# Fitting an antibody to a basic patch on a Vibrio protein

Lysine and arginine pose a double problem for a binder: their charged tips are comfortable in water, while their stems are greasy. The site considered here, on a DUF2635 domain-containing protein from Vibrio, mixes several of them with hydrophobic residues in and around a short helix.

Target sequence: MNKAKTANAPKTELILAPNKGLLVRHPDGKPLSKEGEKVKRTAYWVRRLKDKSVIELEKLPEKKAVEAKTPTEDAKA

Starting antibody Fv: VH: QVQLVQSGAEVKKPGSSVKVSCKASGYTFSGDESHWVRQAPGQGLEWIGYIDAEKGMLEYNQKFKDKATITADESTNTAYMELSSLRSEDTAVYYCARGDTVMEYWGQGTLVTVSS VL: DIQMTQSPSTLSASVGDRVTITCSASSSVYVSHWYQQKPGKAPKLLIYTTSKLASGVPARFSGSGSGTEFTLTISSLQPDDFATYYCHQDYDYPFTFGQGTKVEVK

The predicted pose of the binder on its target:
Amino acid sequence: MNKAKTANAPKTELILAPNKGLLVRHPDGKPLSKEGEKVKRTAYWVRRLKDKSVIELEKLPEKKAVEAKTPTEDAKA
Amino acid sequence: QVQLVQSGAEVKKPGSSVKVSCKASGYTFSGDESHWVRQAPGQGLEWIGYIDAEKGMLEYNQKFKDKATITADESTNTAYMELSSLRSEDTAVYYCARGDTVMEYWGQGTLVTVSS
Amino acid sequence: DIQMTQSPSTLSASVGDRVTITCSASSSVYVSHWYQQKPGKAPKLLIYTTSKLASGVPARFSGSGSGTEFTLTISSLQPDDFATYYCHQDYDYPFTFGQGTKVEVK
Repeated sequence: MNKAKTANAPKTELILAPNKGLLVRHPDGKPLSKEGEKVKRTAYWVRRLKDKSVIELEKLPEKKAVEAKTPTEDAKA
Repeated sequence: QVQLVQSGAEVKKPGSSVKVSCKASGYTFSGDESHWVRQAPGQGLEWIGYIDAEKGMLEYNQKFKDKATITADESTNTAYMELSSLRSEDTAVYYCARGDTVMEYWGQGTLVTVSS
Repeated sequence: DIQMTQSPSTLSASVGDRVTITCSASSSVYVSHWYQQKPGKAPKLLIYTTSKLASGVPARFSGSGSGTEFTLTISSLQPDDFATYYCHQDYDYPFTFGQGTKVEVK
């Protein structure tokens, strides 16, 4: 196998959420947001990504108005 | 009994390459990392990088990104590190180390001497 | 890069002494690991995740700390304990070791 071809400007941050049905914690013990949150690309988080405890998001979910509910959001729960 | 056995000492000329092997036995490597660490004569320990082929992890200390190439052969339970464009300051003992999330098992070290 | 700084660099001690080695990280690493190395030998894992003893490590070894400050303690030094000790962080890339603490005969 040749050297990995991931040598472009390395990411310094990841946007992560727990994989479905998992409780995932920061190194200090606080829960990782189920909606996703921005974290530093540390070995801690890279290992969680590779063992599939978390998934990577492209961006944070857009906040929704409190008054508006859709059937798809209810079905998601 | 877990054992990591590295290839023997090498004497190389500047500008050449060397490939060090590290074969594990008595150990199922599923889910663990294979690390490389160097120690120049009389100096401390310096992390080079690691591979976990099963989980698709390959990370380098940026200092060694253009010097070292880490690979693994799961079928023979062997990790490799190739050092290119050798210089005298690359003279060191190179250790392999393995473990799930911590370097628990260490090879005996491979002395690479780079001299004219 | 997270720098791990050990104190002292060299420590002279006698069998039976209580030995304390400290390790300070330049930024939070949450845990530290500790390795023992004797001349001509590979490093040996002593303590992982700050305070957990590796397999076969005598109970006279202990570790503590959090965040940026970590301590290795040998409660009663034995002849087998004269060696160099390294702290290590694997929280952020690149992984780094302290510069080492040599524990030698007084």

Binder residues carry the prefix VH or VL, and all others belong to the target. Numbering is sequential along each chain. Nothing here is measured: structures and binding effects alike are computational predictions.

At the start, VH Glu33 and VL Asp90 form salt bridges with the target's Arg47, VH Glu59 with Arg41, and VL Asp92 with Lys40. VL tyrosines lie against Pro27 and the start of the helix. A script makes each variant from the parent, the best design so far.

## 1. VL Tyr30Ala and VL Tyr93Gln

Problem: Do you think replacing these tyrosines pushes affinity up or down?

Solution: Far down, by prediction, so the parent stays. VL Tyr30 rests on Pro27, while VL Tyr93 covers Thr42, Ala43 and Val46. The variant cannot be placed reliably on the target, plausibly because neither replacement offers a ring's broad surface.

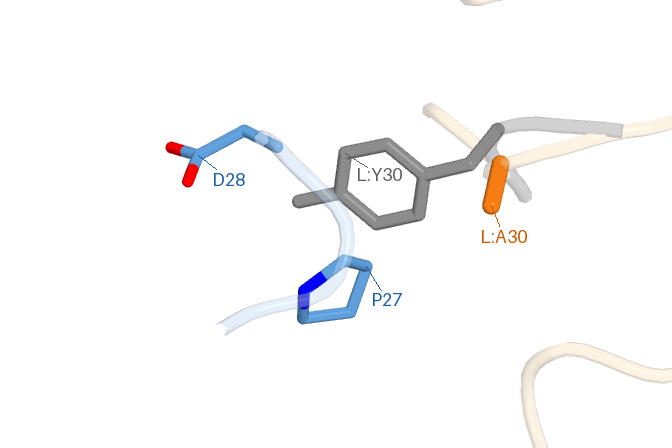
VL Tyr30Ala overlaid on the parent's pose near Pro27 and Asp28, with the old side chain gray, the new one orange and target residues blue. These views use one predicted model apiece and draw its polar contacts as dashes; the description keeps to bonds found in a majority of the models.

## 2. VH Lys55Phe and VL Phe95Leu

Problem: What is this pair's effect on binding?

Solution: Positive, as modelled, and this becomes the parent. VH Lys55 only grazes Lys50, whereas phenylalanine lies against both Leu49 and Lys50. VL Leu95 retains little contact with Ala43. The pose shifts, and VH Glu33 and VH Asp52 gain salt bridges to Lys50, although VH Met57 leaves Lys50 and VL Tyr93 leaves Val46. Removing a positive charge beside Lys50 may help, but neither edit is tested alone.

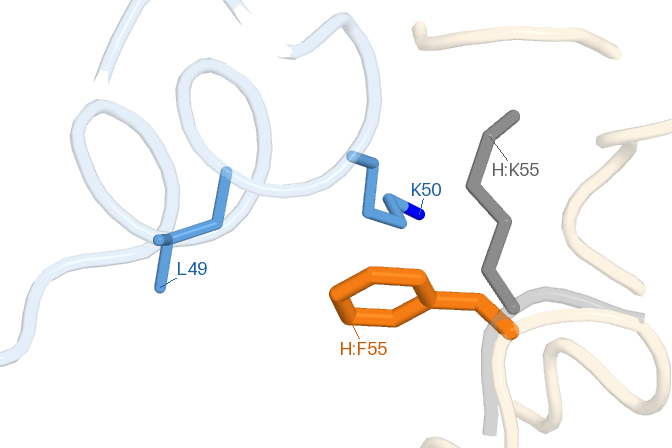
VH Lys55Phe beside Leu49 and Lys50, with the old binder overlaid on the new pose.

## 3. VH Tyr50Gln and VL Asp92Tyr

Problem: Do these edits favour binding or disfavour it?

Solution: They strongly disfavour it in the prediction, and are dropped. VH Tyr50 only brushes Val46 and Lys50, but VL Asp92 pairs with Lys40 and touches Thr42. No convincing complex emerges, perhaps because tyrosine cannot supply that negative charge.

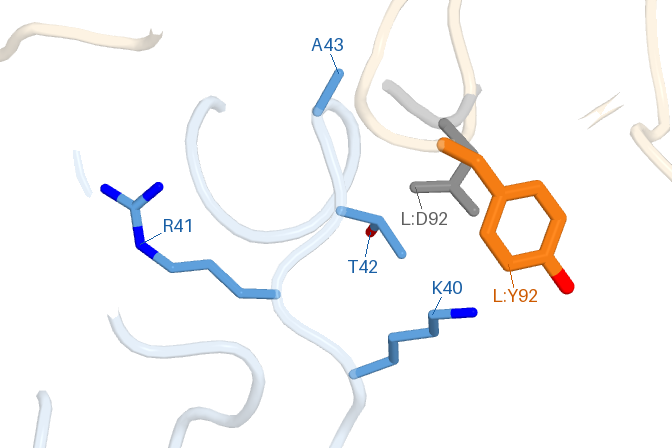
VL Asp92Tyr near Lys40, Arg41, Thr42 and Ala43.

## 4. VL Asp92Arg and VL Tyr93Arg

Problem: Would you estimate that two arginines improve, impair or maintain binding?

Solution: They likely impair it severely, so the parent stands. The modelled binder sits differently, with these positions leaving Lys40, Thr42 and Ala43. VL Arg92 now meets Leu22, and VL Arg93 lies near the like charge of Lys34. Repulsion from the basic site is a reasonable explanation.

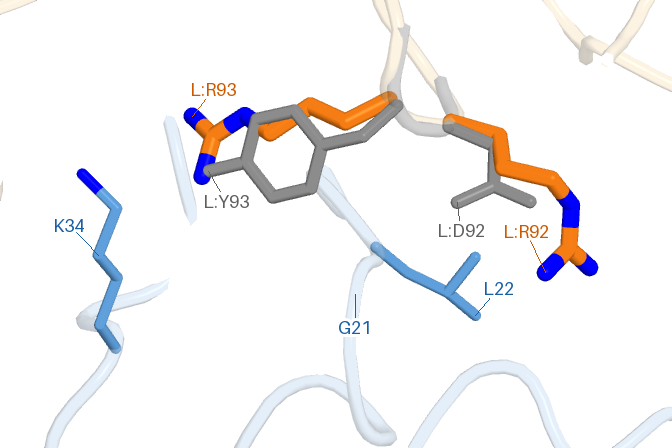
VL Asp92Arg and VL Tyr93Arg near Gly21, Leu22 and Lys34, with the old binder overlaid on the new pose.

## 5. VH Glu33Tyr and VL Asp90Gln

Problem: Which way do you think these edits move affinity?

Solution: Predicted affinity falls steeply, and neither is kept. VH Tyr33 leans on Arg47 and Lys50, where glutamate forms salt bridges. VL Gln90 trades its salt bridge with Arg47 for a backbone hydrogen bond, and VH Thr101 loses its bond to that arginine. New contacts elsewhere apparently cannot make up for the lost charge pairing.

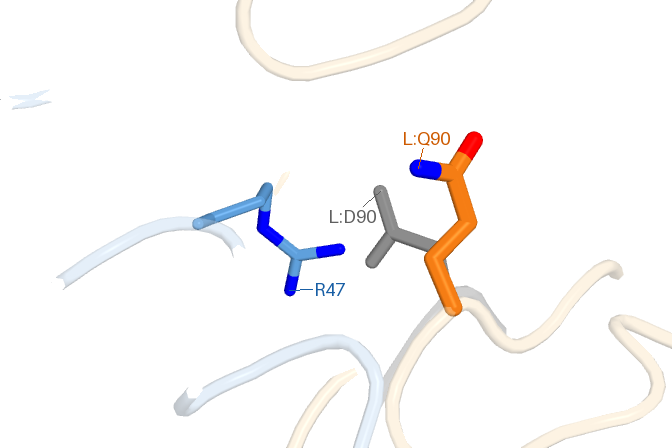
VL Asp90Gln beside Arg47.

## 6. VH Leu58Met, VL Tyr91Phe and VL Asp92Ser

Problem: What is this trio's effect on binding, in brief?

Solution: Strongly negative, as computed, so the parent remains. VH Leu58 has no stable contact, VL Tyr91 touches Pro27 and Tyr44, and VL Asp92 pairs with Lys40. The variant has no dependable placement. Phenylalanine keeps the ring, so suspicion falls on the lost acid, though that edit is not isolated.

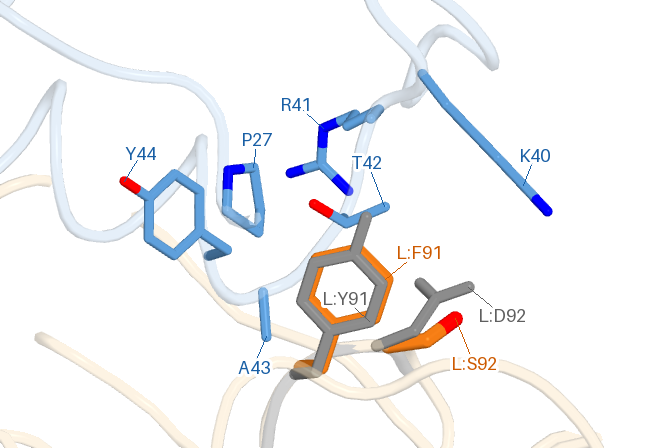
VL Tyr91Phe and VL Asp92Ser near Pro27 and Lys40 through Tyr44.

## 7. VH Thr28Ile, VH Leu58Ile and VL Ser32Leu

Problem: Do these aliphatic side chains favour binding or disfavour it?

Solution: They are predicted to favour it, and all are carried forward. None of these positions holds a steady contact before or after. Elsewhere, VH Tyr50 gains a hydrogen bond to Lys50, and VH Asp52 settles against the same lysine. The benefit may be indirect; the edited residues' contacts do not explain it.

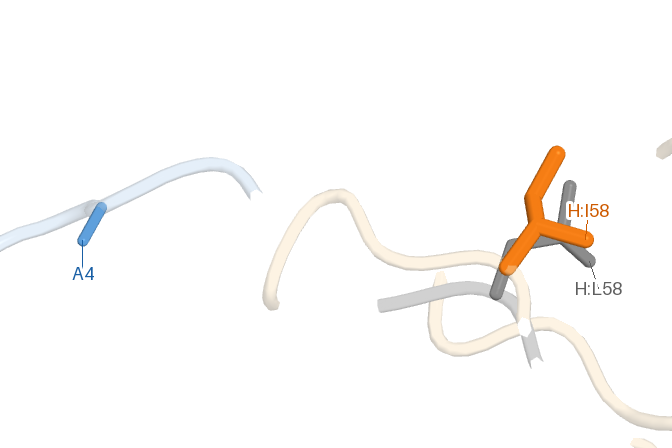
VH Leu58Ile with the target's Ala4.

## 8. VL Asp90Thr and VL Tyr93Arg

Problem: Will binding be improved, impaired or maintained?

Solution: Greatly impaired, the prediction says, and both edits are discarded. The parent uses VL Asp90 to pair with Arg47 and VL Tyr93 to cover Thr42 and Ala43. The variant finds no trustworthy pose. Removing an acid while adding a base probably suits this positive surface poorly.

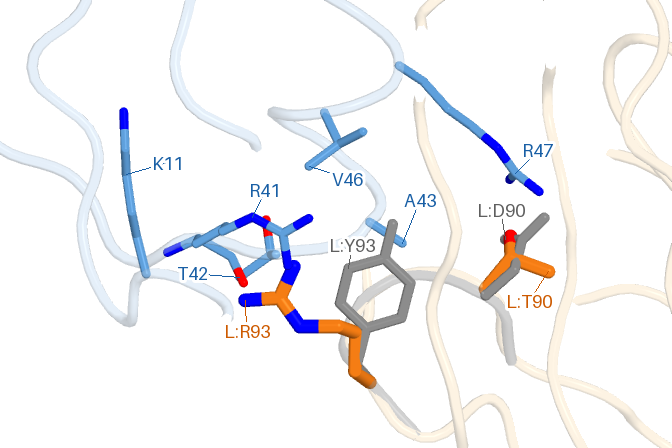
VL Asp90Thr and VL Tyr93Arg overlaid on the parent's pose near Thr42, Ala43 and Arg47.

## 9. VH Phe55Leu and VL Asp92Leu

Problem: In your view, do two leucines raise affinity or lower it?

Solution: They lower computed affinity sharply, leaving the parent in place. Leucine offers less surface than VH Phe55 presents to Leu49 and Lys50, and cannot reproduce the salt bridge from VL Asp92 to Lys40. With no reliable structure for the variant, either change could be responsible.

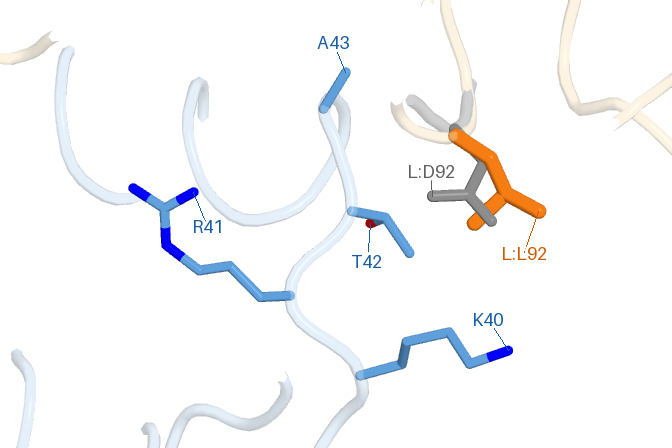
VL Asp92Leu near Lys40, Arg41, Thr42 and Ala43.

## 10. VH Asp52Ser, VH Phe55Glu and VL Tyr30His

Problem: What verdict describes the effect on binding?

Solution: Negative, by prediction, so the parent is retained. VH Ser52 gives up the salt bridge to Lys50, VH Glu55 touches Lys50 but not Leu49, and VH Tyr50 loses its hydrogen bond. VL His30 keeps the contacts with Pro27 and Tyr44 and adds a hydrogen bond to Pro27's backbone. That gain, with new backbone hydrogen bonds to Lys50, seems too little to compensate.

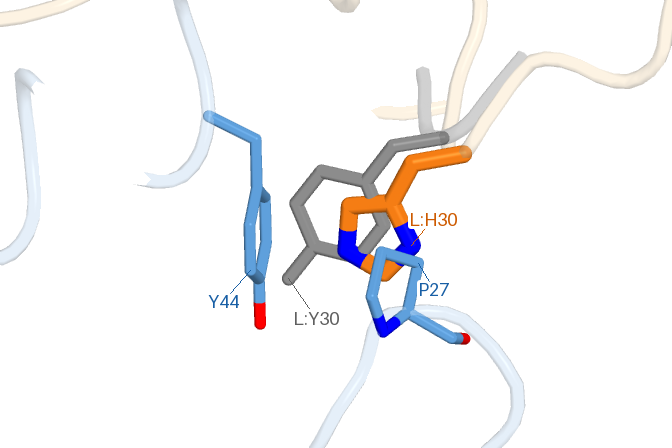
VL Tyr30His beside Pro27 and Tyr44.

## 11. VH Met57Lys and VL Tyr93Phe

Problem: Is binding favoured or disfavoured by this pair?

Solution: Disfavoured in the model, and the edits are set aside. VL Phe93 still covers Thr42 and Ala43 and also reaches Val46. VH Lys57, however, exchanges methionine's contact with Val46 for a positive charge near Arg41. That repulsion may outweigh a new salt bridge from VH Asp100 to Lys50, and VH Tyr50 also loses its hydrogen bond.

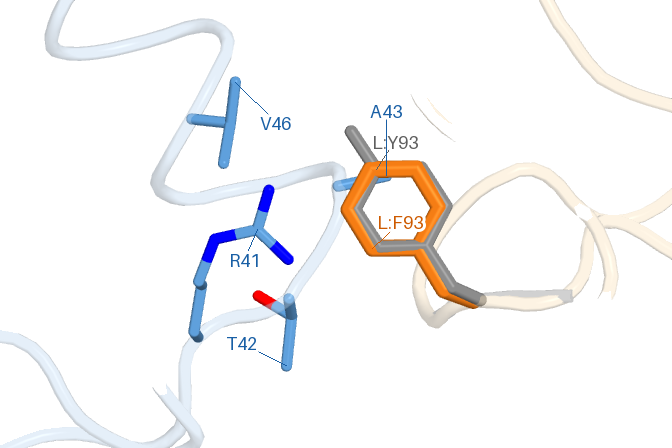
VL Tyr93Phe near Arg41, Thr42, Ala43 and Val46.

## 12. VH Val102Ala and VL Val31Ile

Problem: Does replacing these valines improve, impair or maintain binding?

Solution: It is expected to improve it, giving a new parent. VH position 102 has no steady contact either way, while the longer VL Ile31 just reaches Tyr44 and Arg47. As the pose shifts, VL Asp90 exchanges packing against Arg47 for a backbone hydrogen bond, VL Tyr91 meets Thr42, and VL Asp92 nestles against Lys40, though VL Tyr30 leaves Tyr44. Better seating of this CDR-L3 stretch, VL positions 90 to 92, may explain the gain.

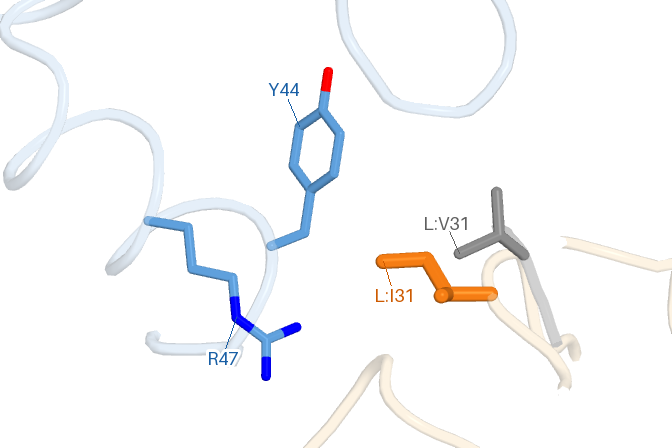
VL Val31Ile near Tyr44 and Arg47.

## 13. VH Phe55Trp and VL Ile31Gly

Problem: Would you expect affinity to go up or down?

Solution: Down a long way, as modelled, so the parent holds. Despite its size, VH Trp55 keeps Lys50 but loses Leu49. VL Gly31 gives up the light touch on Tyr44 and Arg47. The pose moves, and VL Asp90 loses its backbone hydrogen bond to Arg47, while VH Thr101 gains one. An ill-fitting ring or a looser loop could each contribute.

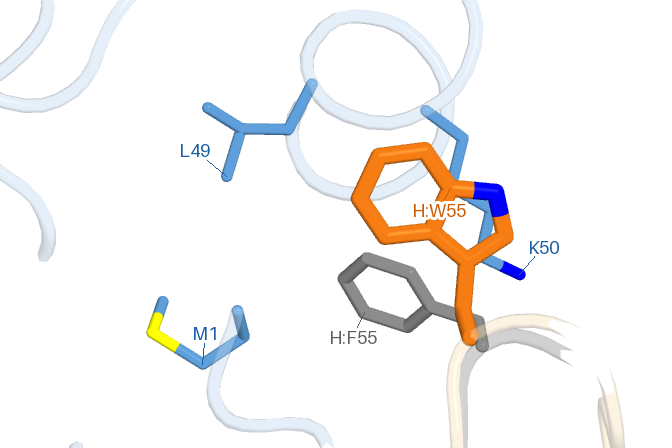
VH Phe55Trp near Met1, Leu49 and Lys50, with the old binder overlaid on the new pose.

## 14. VH Phe55Ile and VH Met57Trp

Problem: How do these edits affect binding?

Solution: Neutrally, the prediction suggests, and the parent is kept. VH Ile55 touches Lys50 but loses Leu49, while VH Trp57 extends from Val46 to Leu49 and Lys50. VL Tyr93 also regains Val46. One position appears to cover the hydrophobic surface that the other vacates.

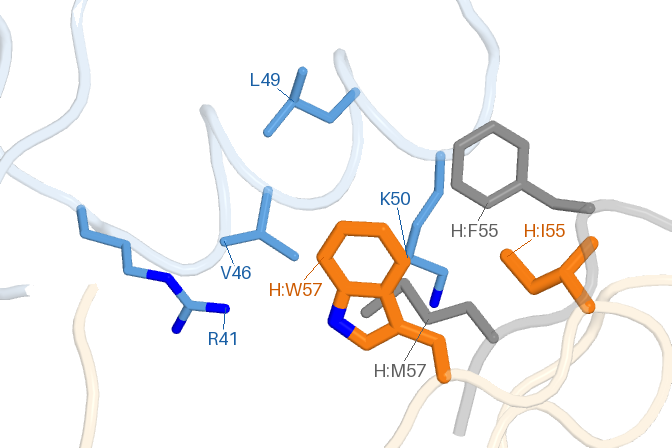
VH Phe55Ile and VH Met57Trp near Arg41, Val46, Leu49 and Lys50.

## 15. VH Asp52Glu, VL Tyr93Ile and VL Leu95Trp

Problem: Does this combination favour binding or disfavour it?

Solution: It heavily disfavours predicted binding and is not adopted. In the parent, VH Asp52 pairs with Lys50, VL Tyr93 covers Thr42 and Ala43, and VL Leu95 skims Ala43 and Arg47. The variant's placement is unresolved, so the longer acid, the lost tyrosine and crowding by tryptophan all remain possible causes.

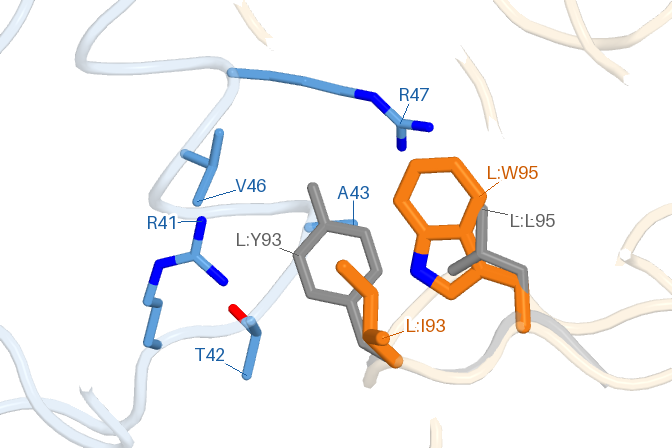
VL Tyr93Ile and VL Leu95Trp overlaid on the parent's pose near Thr42, Ala43, Val46 and Arg47.

## 16. VH Glu33Gln, VH Phe55Glu and VL Tyr91Ile

Problem: What is your estimate: is binding improved, impaired or maintained?

Solution: A large impairment is predicted, so the parent stays. VH Gln33 loses the salt bridges to Arg47 and Lys50, and VH Glu55 leaves Leu49 and scarcely reaches Lys50. VL Ile91 keeps its backbone bonds to Ala43 and Tyr44 but loses Thr42. In the shifted pose, VH Glu54 pairs with Lys50, apparently without offsetting these losses.

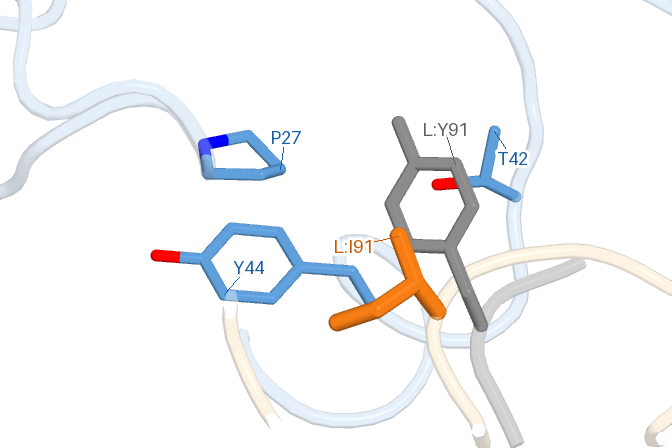
VL Tyr91Ile near Pro27, Thr42 and Tyr44.

## What this target wants

The best design is variant 12, predicted to bind far better than the start. It carries VH Thr28Ile, VH Lys55Phe, VH Leu58Ile, VH Val102Ala, VL Val31Ile, VL Ser32Leu and VL Phe95Leu, and its interface is modelled with confidence.

Final sequence: VH: QVQLVQSGAEVKKPGSSVKVSCKASGYIFSGDESHWVRQAPGQGLEWIGYIDAEFGMIEYNQKFKDKATITADESTNTAYMELSSLRSEDTAVYYCARGDTAMEYWGQGTLVTVSS VL: DIQMTQSPSTLSASVGDRVTITCSASSSVYILHWYQQKPGKAPKLLIYTTSKLASGVPARFSGSGSGTEFTLTISSLQPDDFATYYCHQDYDYPLTFGQGTKVEVK

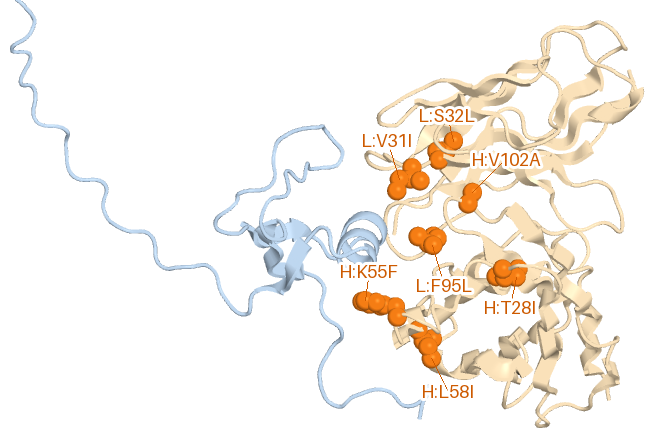
The final complex, with the target pale blue, the binder pale orange and side chains that differ from the start as orange spheres.

The predictions favour acids facing the target's bases: VH Glu33 for Arg47 and Lys50, VH Asp52 for Lys50, VH Glu59 for Arg41, VL Asp90 for Arg47 and VL Asp92 for Lys40. VH Tyr50 adds a hydrogen bond to Lys50.

Around those charges, they favour aromatic and hydrophobic cover. VL Tyr30, VL Tyr91 and VL Tyr93 span Pro27 and Thr42 through Tyr44, with VL Tyr91 also bonding backbone to backbone with Ala43 and Tyr44. VH Phe55 and VH Met57 cover Val46, Leu49 and Lys50, a job that VH Ile55 with VH Trp57 does about equally well. Modest aliphatic edits outside the main contacts are also worth exploring.

The predictions argue against neutralising the paired acids, putting positive charge at VH 57, VL 92 or VL 93, removing the VL rings, or leaving Leu49 uncovered. Because every variant combines edits, these preferences are inferred from the overall pattern.